Biochemist: How does a binder grip a surface where a small greasy patch lies among many acidic side chains? It has to cover the nonpolar atoms without stranding charged groups away from water. That is the problem on our target, a bacterial polymerase beta nucleotidyltransferase domain-containing protein.

The target sequence is: MKYGLSEEVINKINSVFAKYPQIKKVILYGSRAKGNYKNGSDIDLSLLGNEIALSLLYKIENSLDDLLLPYTFDLSVYSDIKSNELKEHIDRVGINFYSV

The starting design, a minibinder of 93 residues, is: MTPEEQLALLEETLDLAARLIEAIKAHKIPPKSRRMFLRRAELVQAELEKFQPIFERDGHLSASQAEETMIFNDKLGRQGRQMERAVAAYAAQ

Predicted complex (target, then binder):
């Protein structure tokens, strides 16, 4: 168990990311990175990589949703984030979830 | 897709985005879900609004733009179902 997720769940999620060579790194943040998550907590992920357009971001998110896991995914592209507060949070608590 | 089908999809998806934005404002859902759903709908709306003048200029969208429109339509449809579940769950508390 890492971040309240089984190794099997993590492997399934990472298998989705492996299908998209544009993704170089994925950072986990939010309550699961801080360790104060609850049972219904979202999986908050920020992607780093090459030319991840909005449509690709949502295609990836739809692929994660199709795993039919009991979790809600909230994906973003790190370089596109406008909120200083969110960037600072990710920088402070972010954990490497996946890397090529 | 034919240009007629592209335009229909573009208009349908913009209408869906507008309806979702209004529905998010009109219903009680958890604040984090509200922010997430609103951000998605507004980002899709802004992107597809760039496609309208392209279609007016060219009479069609590129294959890439048509594919993006289909992906956005799929995402907003999924969001609509997720939002309905979130509204129902919040009301049951």
């Amino acid at each position: 168990m890492k971040y309240g997720l089984s190794e099997e769940v993590i492997n399934k999620i990472n298998s989705v990311f492996a299908k998209y060579p544009q993704i170089k790194k994925v950072i986990l943040y939010g309550s699961r990175a801080k360790g104060n998550y609850k049972n219904g907590s979202d999986i908050d992920l920020s992607l780093l990589g090459n030319e991840i357009a909005l449509s690709l971001l949502y295609k990836i998110e739809n692929s994660l949703d199709d795993l039919l896991l009991p979790y809600t995914f909230d994906l973003s592209v790190y370089s596109d984030i406008k909120s200083n507060e969110l960037k600072e949070h990710i920088d402070r608590v972010g954990i490497n979830f996946y890397s090529v | 897709m034919t240009p007629e089908e592209q335009l229909a999809l573009l208009e349908e998806t913009l209408d869906l985005a507008a309806r979702l934005i209004e529905a998010i404002k009109a219903h009680k859902i958890p604040p984090k879900s509200r922010r997430m759903f609103l951000r998605r709908a507004e980002l899709v709306q802004a992107e597809l609004e760039k496609f309208q003048p392209i279609f007016e200029r060219d009479g069609h969208l590129s294959a890439s733009q048509a594919e993006e429109t289909m992906i956005f339509n799929d995402k907003l449809g999924r969001q609509g179902r997720q939002m309905e579940r979130a509204v129902a769950a919040y009301a049951a508390q």

Structural biologist: The patch is formed by the target's Leu54 and Tyr58, on a helix that also bears Glu61, Asp65 and Asp66. Its Asp42, Asp44 and Asp74 add more negative charge nearby, and the binder faces all this with helices 2 and 3. Every structure and effect on binding we discuss is calculated, not measured.

Biochemist: Let's call the best design at each step the parent. What does the replacement F72P do?

Structural biologist: It is predicted to destabilize the complex severely. The binder's Phe72, in helix 3, rests against Leu54, Ser55 and Tyr58 of the target, whereas the proline variant has no reliable bound arrangement. Proline removes the aromatic ring and lacks the backbone NH that a helix uses for hydrogen bonding, so both packing and helix shape may suffer. Phe72 stays.

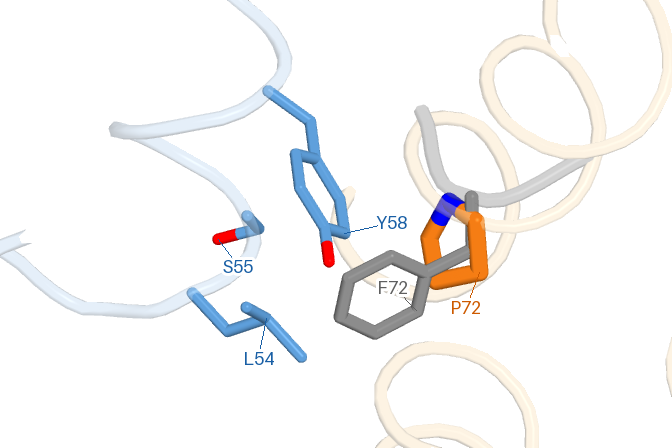
F72P is overlaid on the parent's pose, with the old side chain gray, the new one orange, and target residues Leu54, Ser55 and Tyr58 blue. These views use one predicted model apiece and draw its polar contacts as dashes; the description keeps to bonds found in a majority of the models.

Biochemist: What about Q82K, farther along that helix?

Structural biologist: That is predicted to be tolerated, with essentially no change. Gln82 hydrogen-bonds to the target's Asp65, and lysine makes a salt bridge there instead. Meanwhile the binder's Lys75 loses its own bridge to Asp65, so the gain and loss may cancel. The parent keeps glutamine.

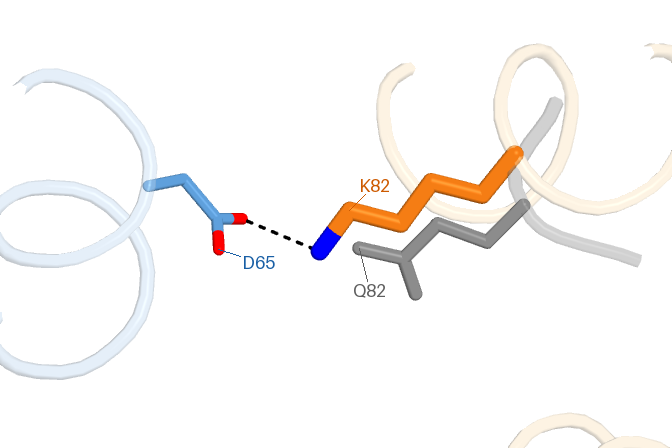
Q82K is shown beside the target's Asp65.

Biochemist: And K32Q, in helix 2?

Structural biologist: It is predicted to be very damaging. Lys32 forms salt bridges with the target's Asp42 and Asp44, and with glutamine the binder cannot be placed with confidence. A neutral amide is probably a poor substitute for a positive charge among carboxylates, and lysine remains.

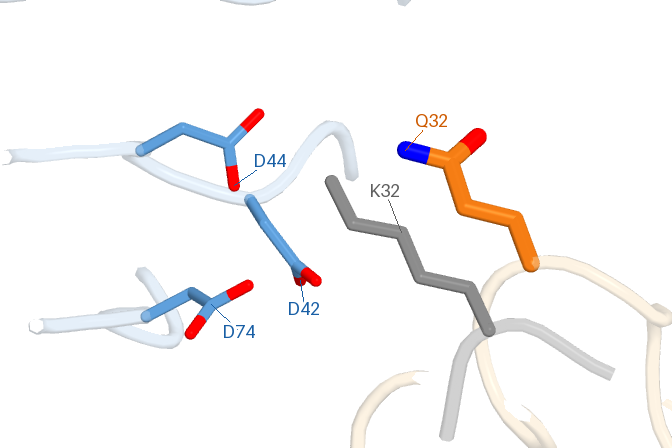
K32Q appears with target residues Asp42, Asp44 and Asp74.

Biochemist: How does T69V fare?

Structural biologist: This replacement is predicted to destabilize the complex greatly, and it is dropped. Thr69, in helix 3, has no persistent contact with the target, yet the valine variant has no dependable binding mode. It exchanges a hydroxyl for a methyl group, but the contacts do not explain the result.

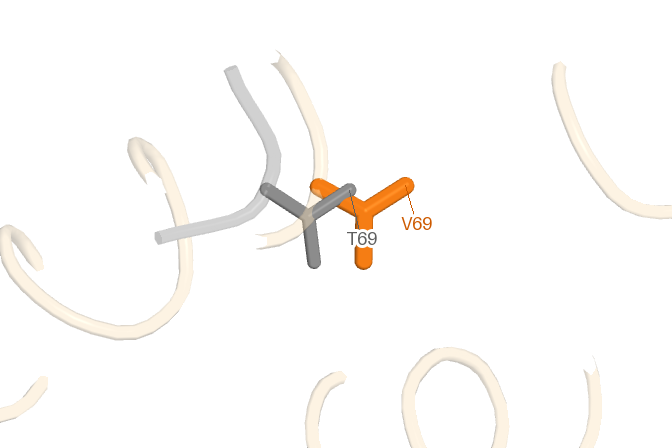
T69V is shown with no target residue close enough to draw.

Biochemist: What happens with R39H?

Structural biologist: Histidine is predicted to be damaging, so arginine stays. Arg39 reaches from helix 2 to form a salt bridge with the target's Asp74, while the shorter, mostly neutral histidine makes no lasting contact. The binder's Met36 also loses its packing against that aspartate, and its Lys32 and Lys75 lose their bridges to target Asp44 and Asp65, respectively. Arg39 may help hold its neighbors in position.

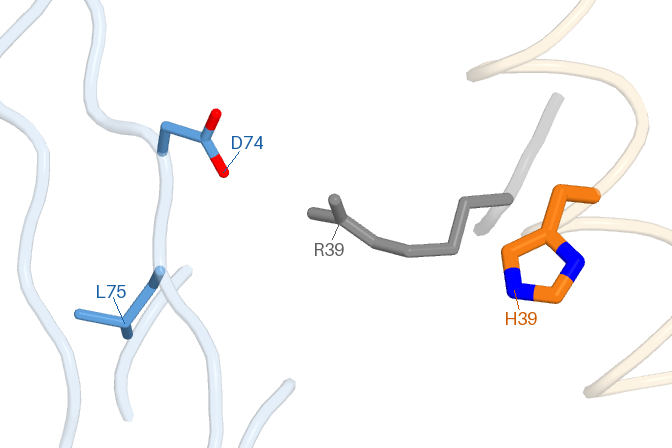
R39H is drawn near Asp74 and Leu75 of the target.

Biochemist: Back in helix 3, what does E68A do?

Structural biologist: It is predicted to stabilize the complex, and this variant becomes the parent. Glu68 lies against the target's Ser55 and hydrogen-bonds to it, whereas alanine only grazes it. Perhaps that bond does not repay the cost of partly stripping water from a carboxylate. Removing a negative charge may also ease the approach to an acidic target.

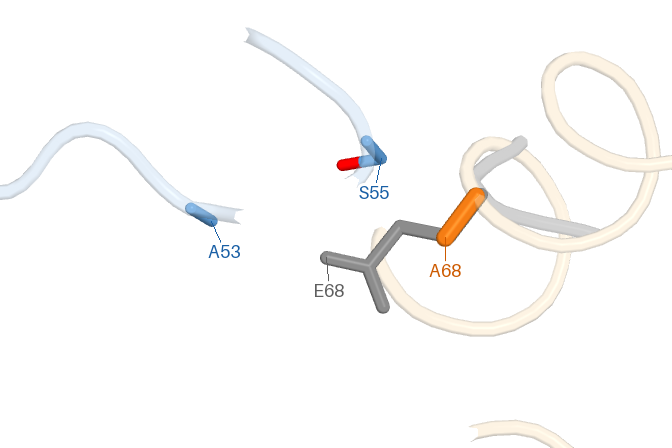
E68A is shown with the target's Ala53 and Ser55.

Biochemist: The binder has an Asp74 of its own. What about D74N there?

Structural biologist: That step is predicted to be highly damaging and is not carried forward. This helix 3 aspartate hydrogen-bonds to the target's Asn62 in the starting design but only brushes it in the present parent. With asparagine, the binder's placement is uncertain. So light a contact leaves the loss unexplained, but it shows that removing negative charge is no general recipe.

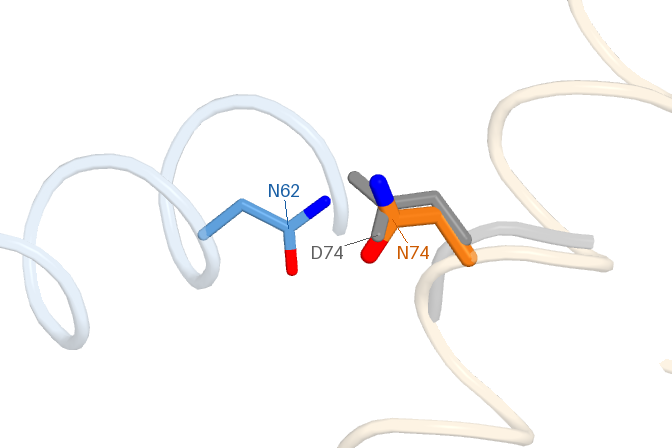
The binder's D74N replacement appears beside target Asn62.

Biochemist: What comes of V44S?

Structural biologist: Serine is predicted to destabilize the complex sharply. Val44, in helix 2, sits against the target's Tyr58, while serine scarcely reaches that ring or Leu54. The binder's Arg40 gains a backbone hydrogen bond with Tyr58, and its Arg78 a hydrogen bond to target Asn62. However, binder residues Lys32, Met36 and Lys75 lose their respective contacts with Asp44, Asp74 and Asp65. A small polar side chain probably covers the nonpolar patch poorly, and valine is retained.

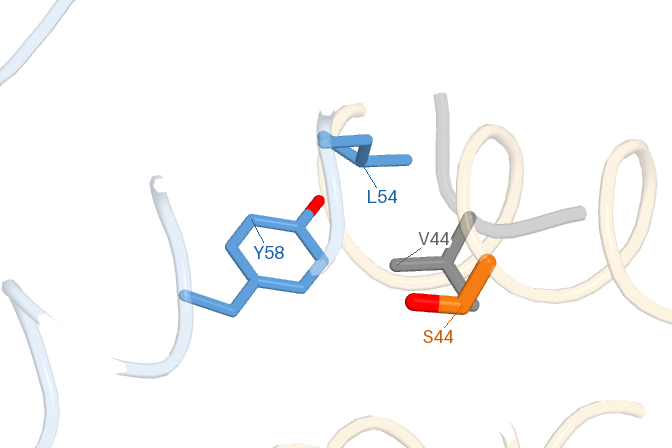
V44S is drawn with target residues Leu54 and Tyr58.

Biochemist: And next door, L43F?

Structural biologist: It is predicted to be severely damaging. Leu43 nestles against the target's Leu54, and no trustworthy complex emerges with phenylalanine. Both side chains are hydrophobic, so the likely trouble is shape: a broad, rigid ring may not fit where a branched chain does. Leucine stays.

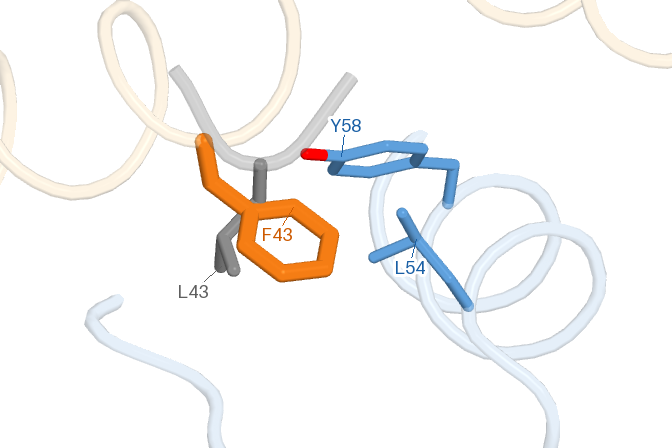
L43F is shown near the target's Leu54 and Tyr58.

Biochemist: How does I71Q compare with the parent?

Structural biologist: Glutamine is predicted to destabilize the complex by a wide margin, and it is set aside. From helix 3, Ile71 lies across the target's Ser55, Tyr58 and Lys59, but the variant has no well-defined position on the target. Even lysine offers a hydrocarbon stem for packing, and a flexible, polar glutamine presumably suits this surface less well than isoleucine.

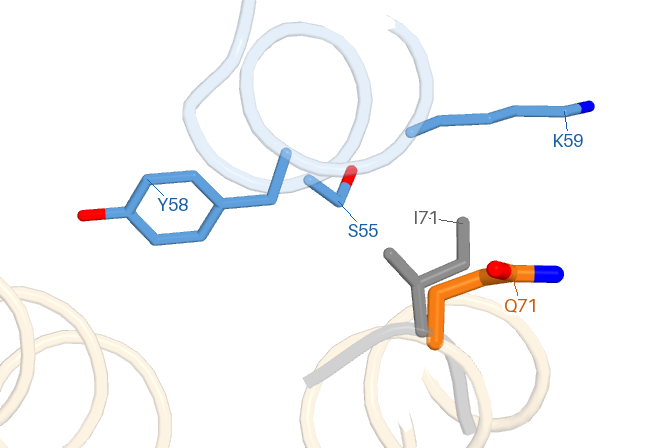
I71Q is overlaid on the parent's pose beside target Ser55, Tyr58 and Lys59.

Biochemist: What does R40W do?

Structural biologist: The replacement is predicted to be very damaging. Arg40, in helix 2, leans on the target's Tyr58, forms a salt bridge with Glu61 and hydrogen-bonds to the backbone of Phe73. The tryptophan variant cannot be reliably positioned. Its bulky, uncharged ring is probably unsuited to a place occupied by a flexible chain with a positive tip. The parent is unchanged.

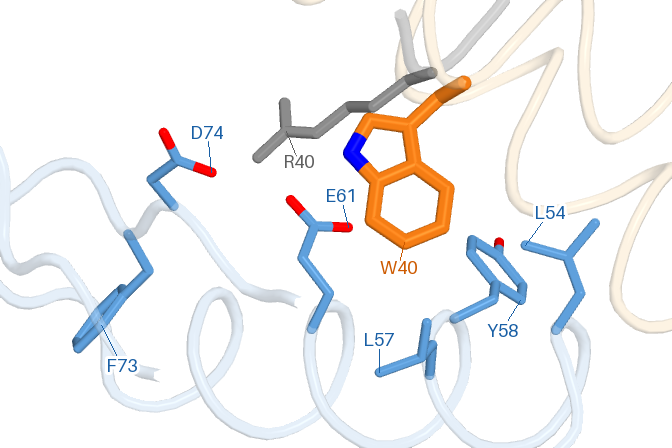
R40W appears among target residues including Tyr58, Glu61, Phe73 and Asp74.

Biochemist: Returning to binder position 39, what about R39Y?

Structural biologist: Tyrosine is predicted to destabilize the complex strongly and is not kept. The salt bridge to target Asp74 disappears, with no steady contact in its place. The binder's Met36 also leaves that aspartate, and its Lys32 parts from Asp42 and Asp44. Together with histidine, this suggests that a ring cannot supply arginine's combination of reach and charge.

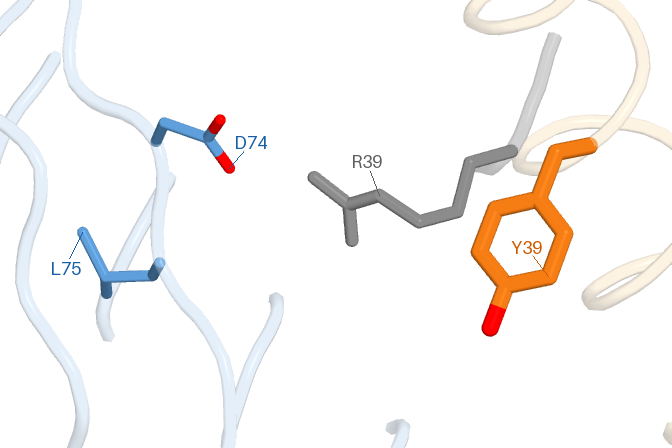
R39Y is shown with Asp74 and Leu75 of the target.

Biochemist: And F72I?

Structural biologist: It is predicted to be highly damaging, so phenylalanine remains. In place of the ring's packing against target Leu54, Ser55 and Tyr58, there is no convincing bound arrangement. Isoleucine is nonpolar and far more compatible with a helix than proline, which suggests that the ring's size and flat shape matter in themselves.

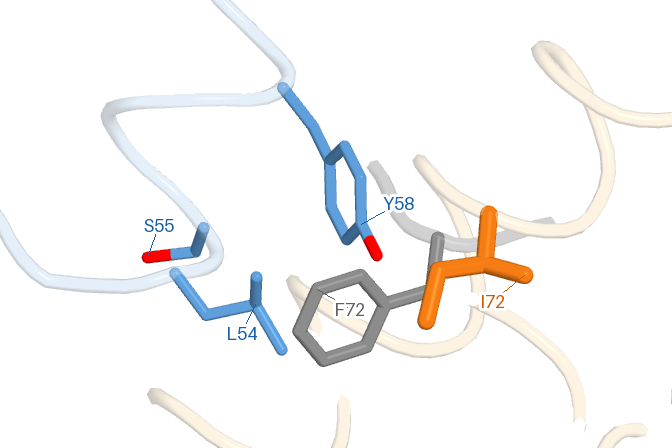
F72I is drawn against the target's Leu54, Ser55 and Tyr58.

Biochemist: What is the effect of R40K?

Structural biologist: Lysine is predicted to be advantageous, and it joins Ala68 in the parent. It preserves arginine's contacts with the target's Tyr58, Glu61 and Phe73 backbone, and adds packing and a salt bridge with target Asp74. Elsewhere, the binder's Lys32 loses its bridge to Asp42, and its Lys75 the bridge to Asp65. Unlike tryptophan, lysine keeps the charge and flexibility, and its compact tip may fit between Glu61 and Asp74 better than arginine's.

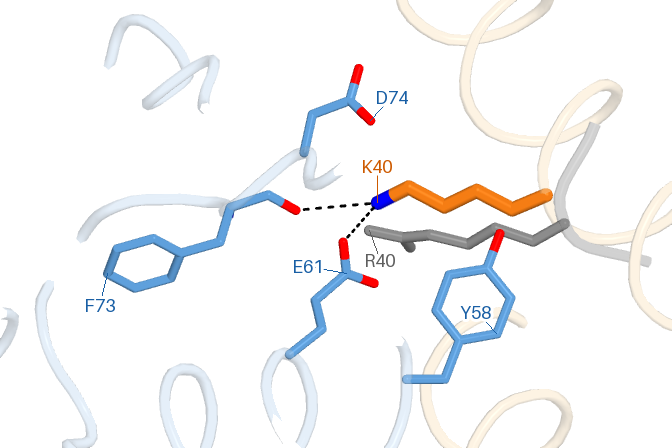
R40K is shown with target residues Tyr58, Glu61, Phe73 and Asp74.

Biochemist: How about F72R?

Structural biologist: That is predicted to destabilize the complex greatly, and the parent keeps Phe72. Where phenylalanine covers the target's Leu54, Ser55 and Tyr58, arginine leaves the binding mode unresolved. Although the site is acidic overall, this spot is largely nonpolar, and burying a charge there is probably costly. Like proline and isoleucine, arginine also lacks the aromatic ring.

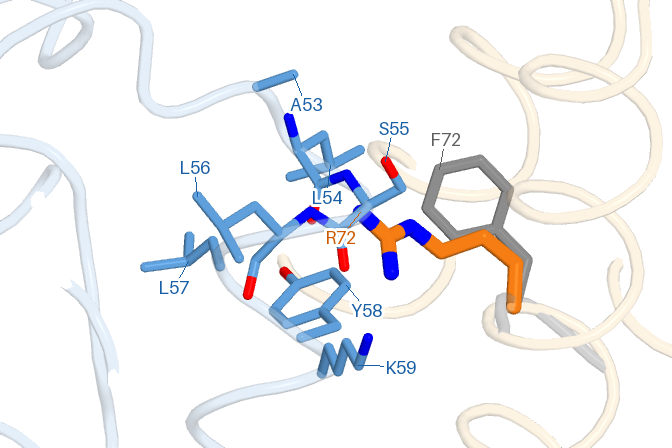
F72R is overlaid on the parent's pose along target residues Ala53 through Lys59.

Biochemist: What does H27E do?

Structural biologist: It is predicted to be tolerated, leaving binding about the same. Binder position 27 lies in a loop, and neither histidine nor glutamate makes sustained contact with the target, which plausibly explains the indifference. The replacement is not adopted.

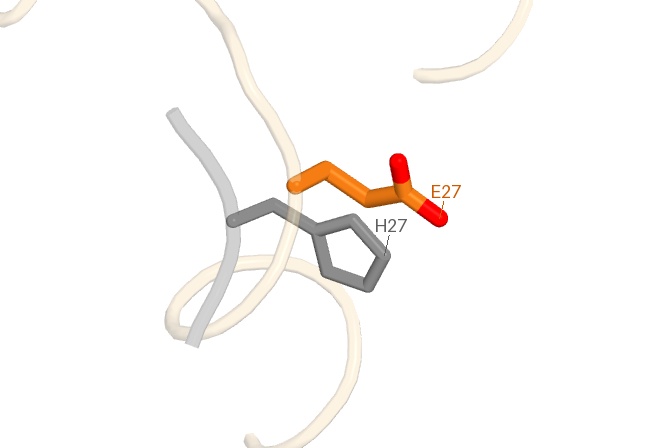
H27E is shown with no target residue near enough to include.

Biochemist: Which design comes out best overall?

Structural biologist: The one carrying E68A+R40K. Together these replacements are predicted to stabilize the complex greatly relative to the start, and the interface is modelled with confidence.

Its sequence is: MTPEEQLALLEETLDLAARLIEAIKAHKIPPKSRRMFLRKAELVQAELEKFQPIFERDGHLSASQAEATMIFNDKLGRQGRQMERAVAAYAAQ

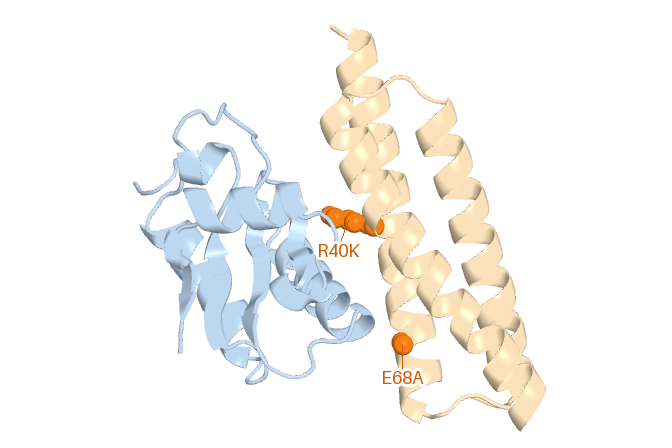
The whole final complex has the target in pale blue, the binder in pale orange and the E68A+R40K side chains as orange spheres.

Biochemist: So what does this target want from a binder?

Structural biologist: The predictions favor a closely fitted nonpolar center, with the binder's Leu43, Val44, Ile71 and aromatic Phe72 covering the region around target Leu54 and Tyr58. Around it they favor long, positive side chains. Naming the binder first, Lys32 pairs with Asp44, Arg39 with Asp74, and Lys40 with Glu61 and Asp74. Lys75 also pairs with Glu61, Arg78 with Asp66 and, with the charges reversed, Glu67 with Lys59, though no step isolates those binder residues. Alanine is preferred to glutamate at binder position 68, while position 82 accepts glutamine or lysine.

The predictions argue against polar residues, proline or altered shapes in the center, and against neutral replacements at binder positions 32, 39 and 40. They also favor keeping the binder's Thr69 and Asp74, where even conservative replacements are expected to be very damaging despite little or no contact with the target.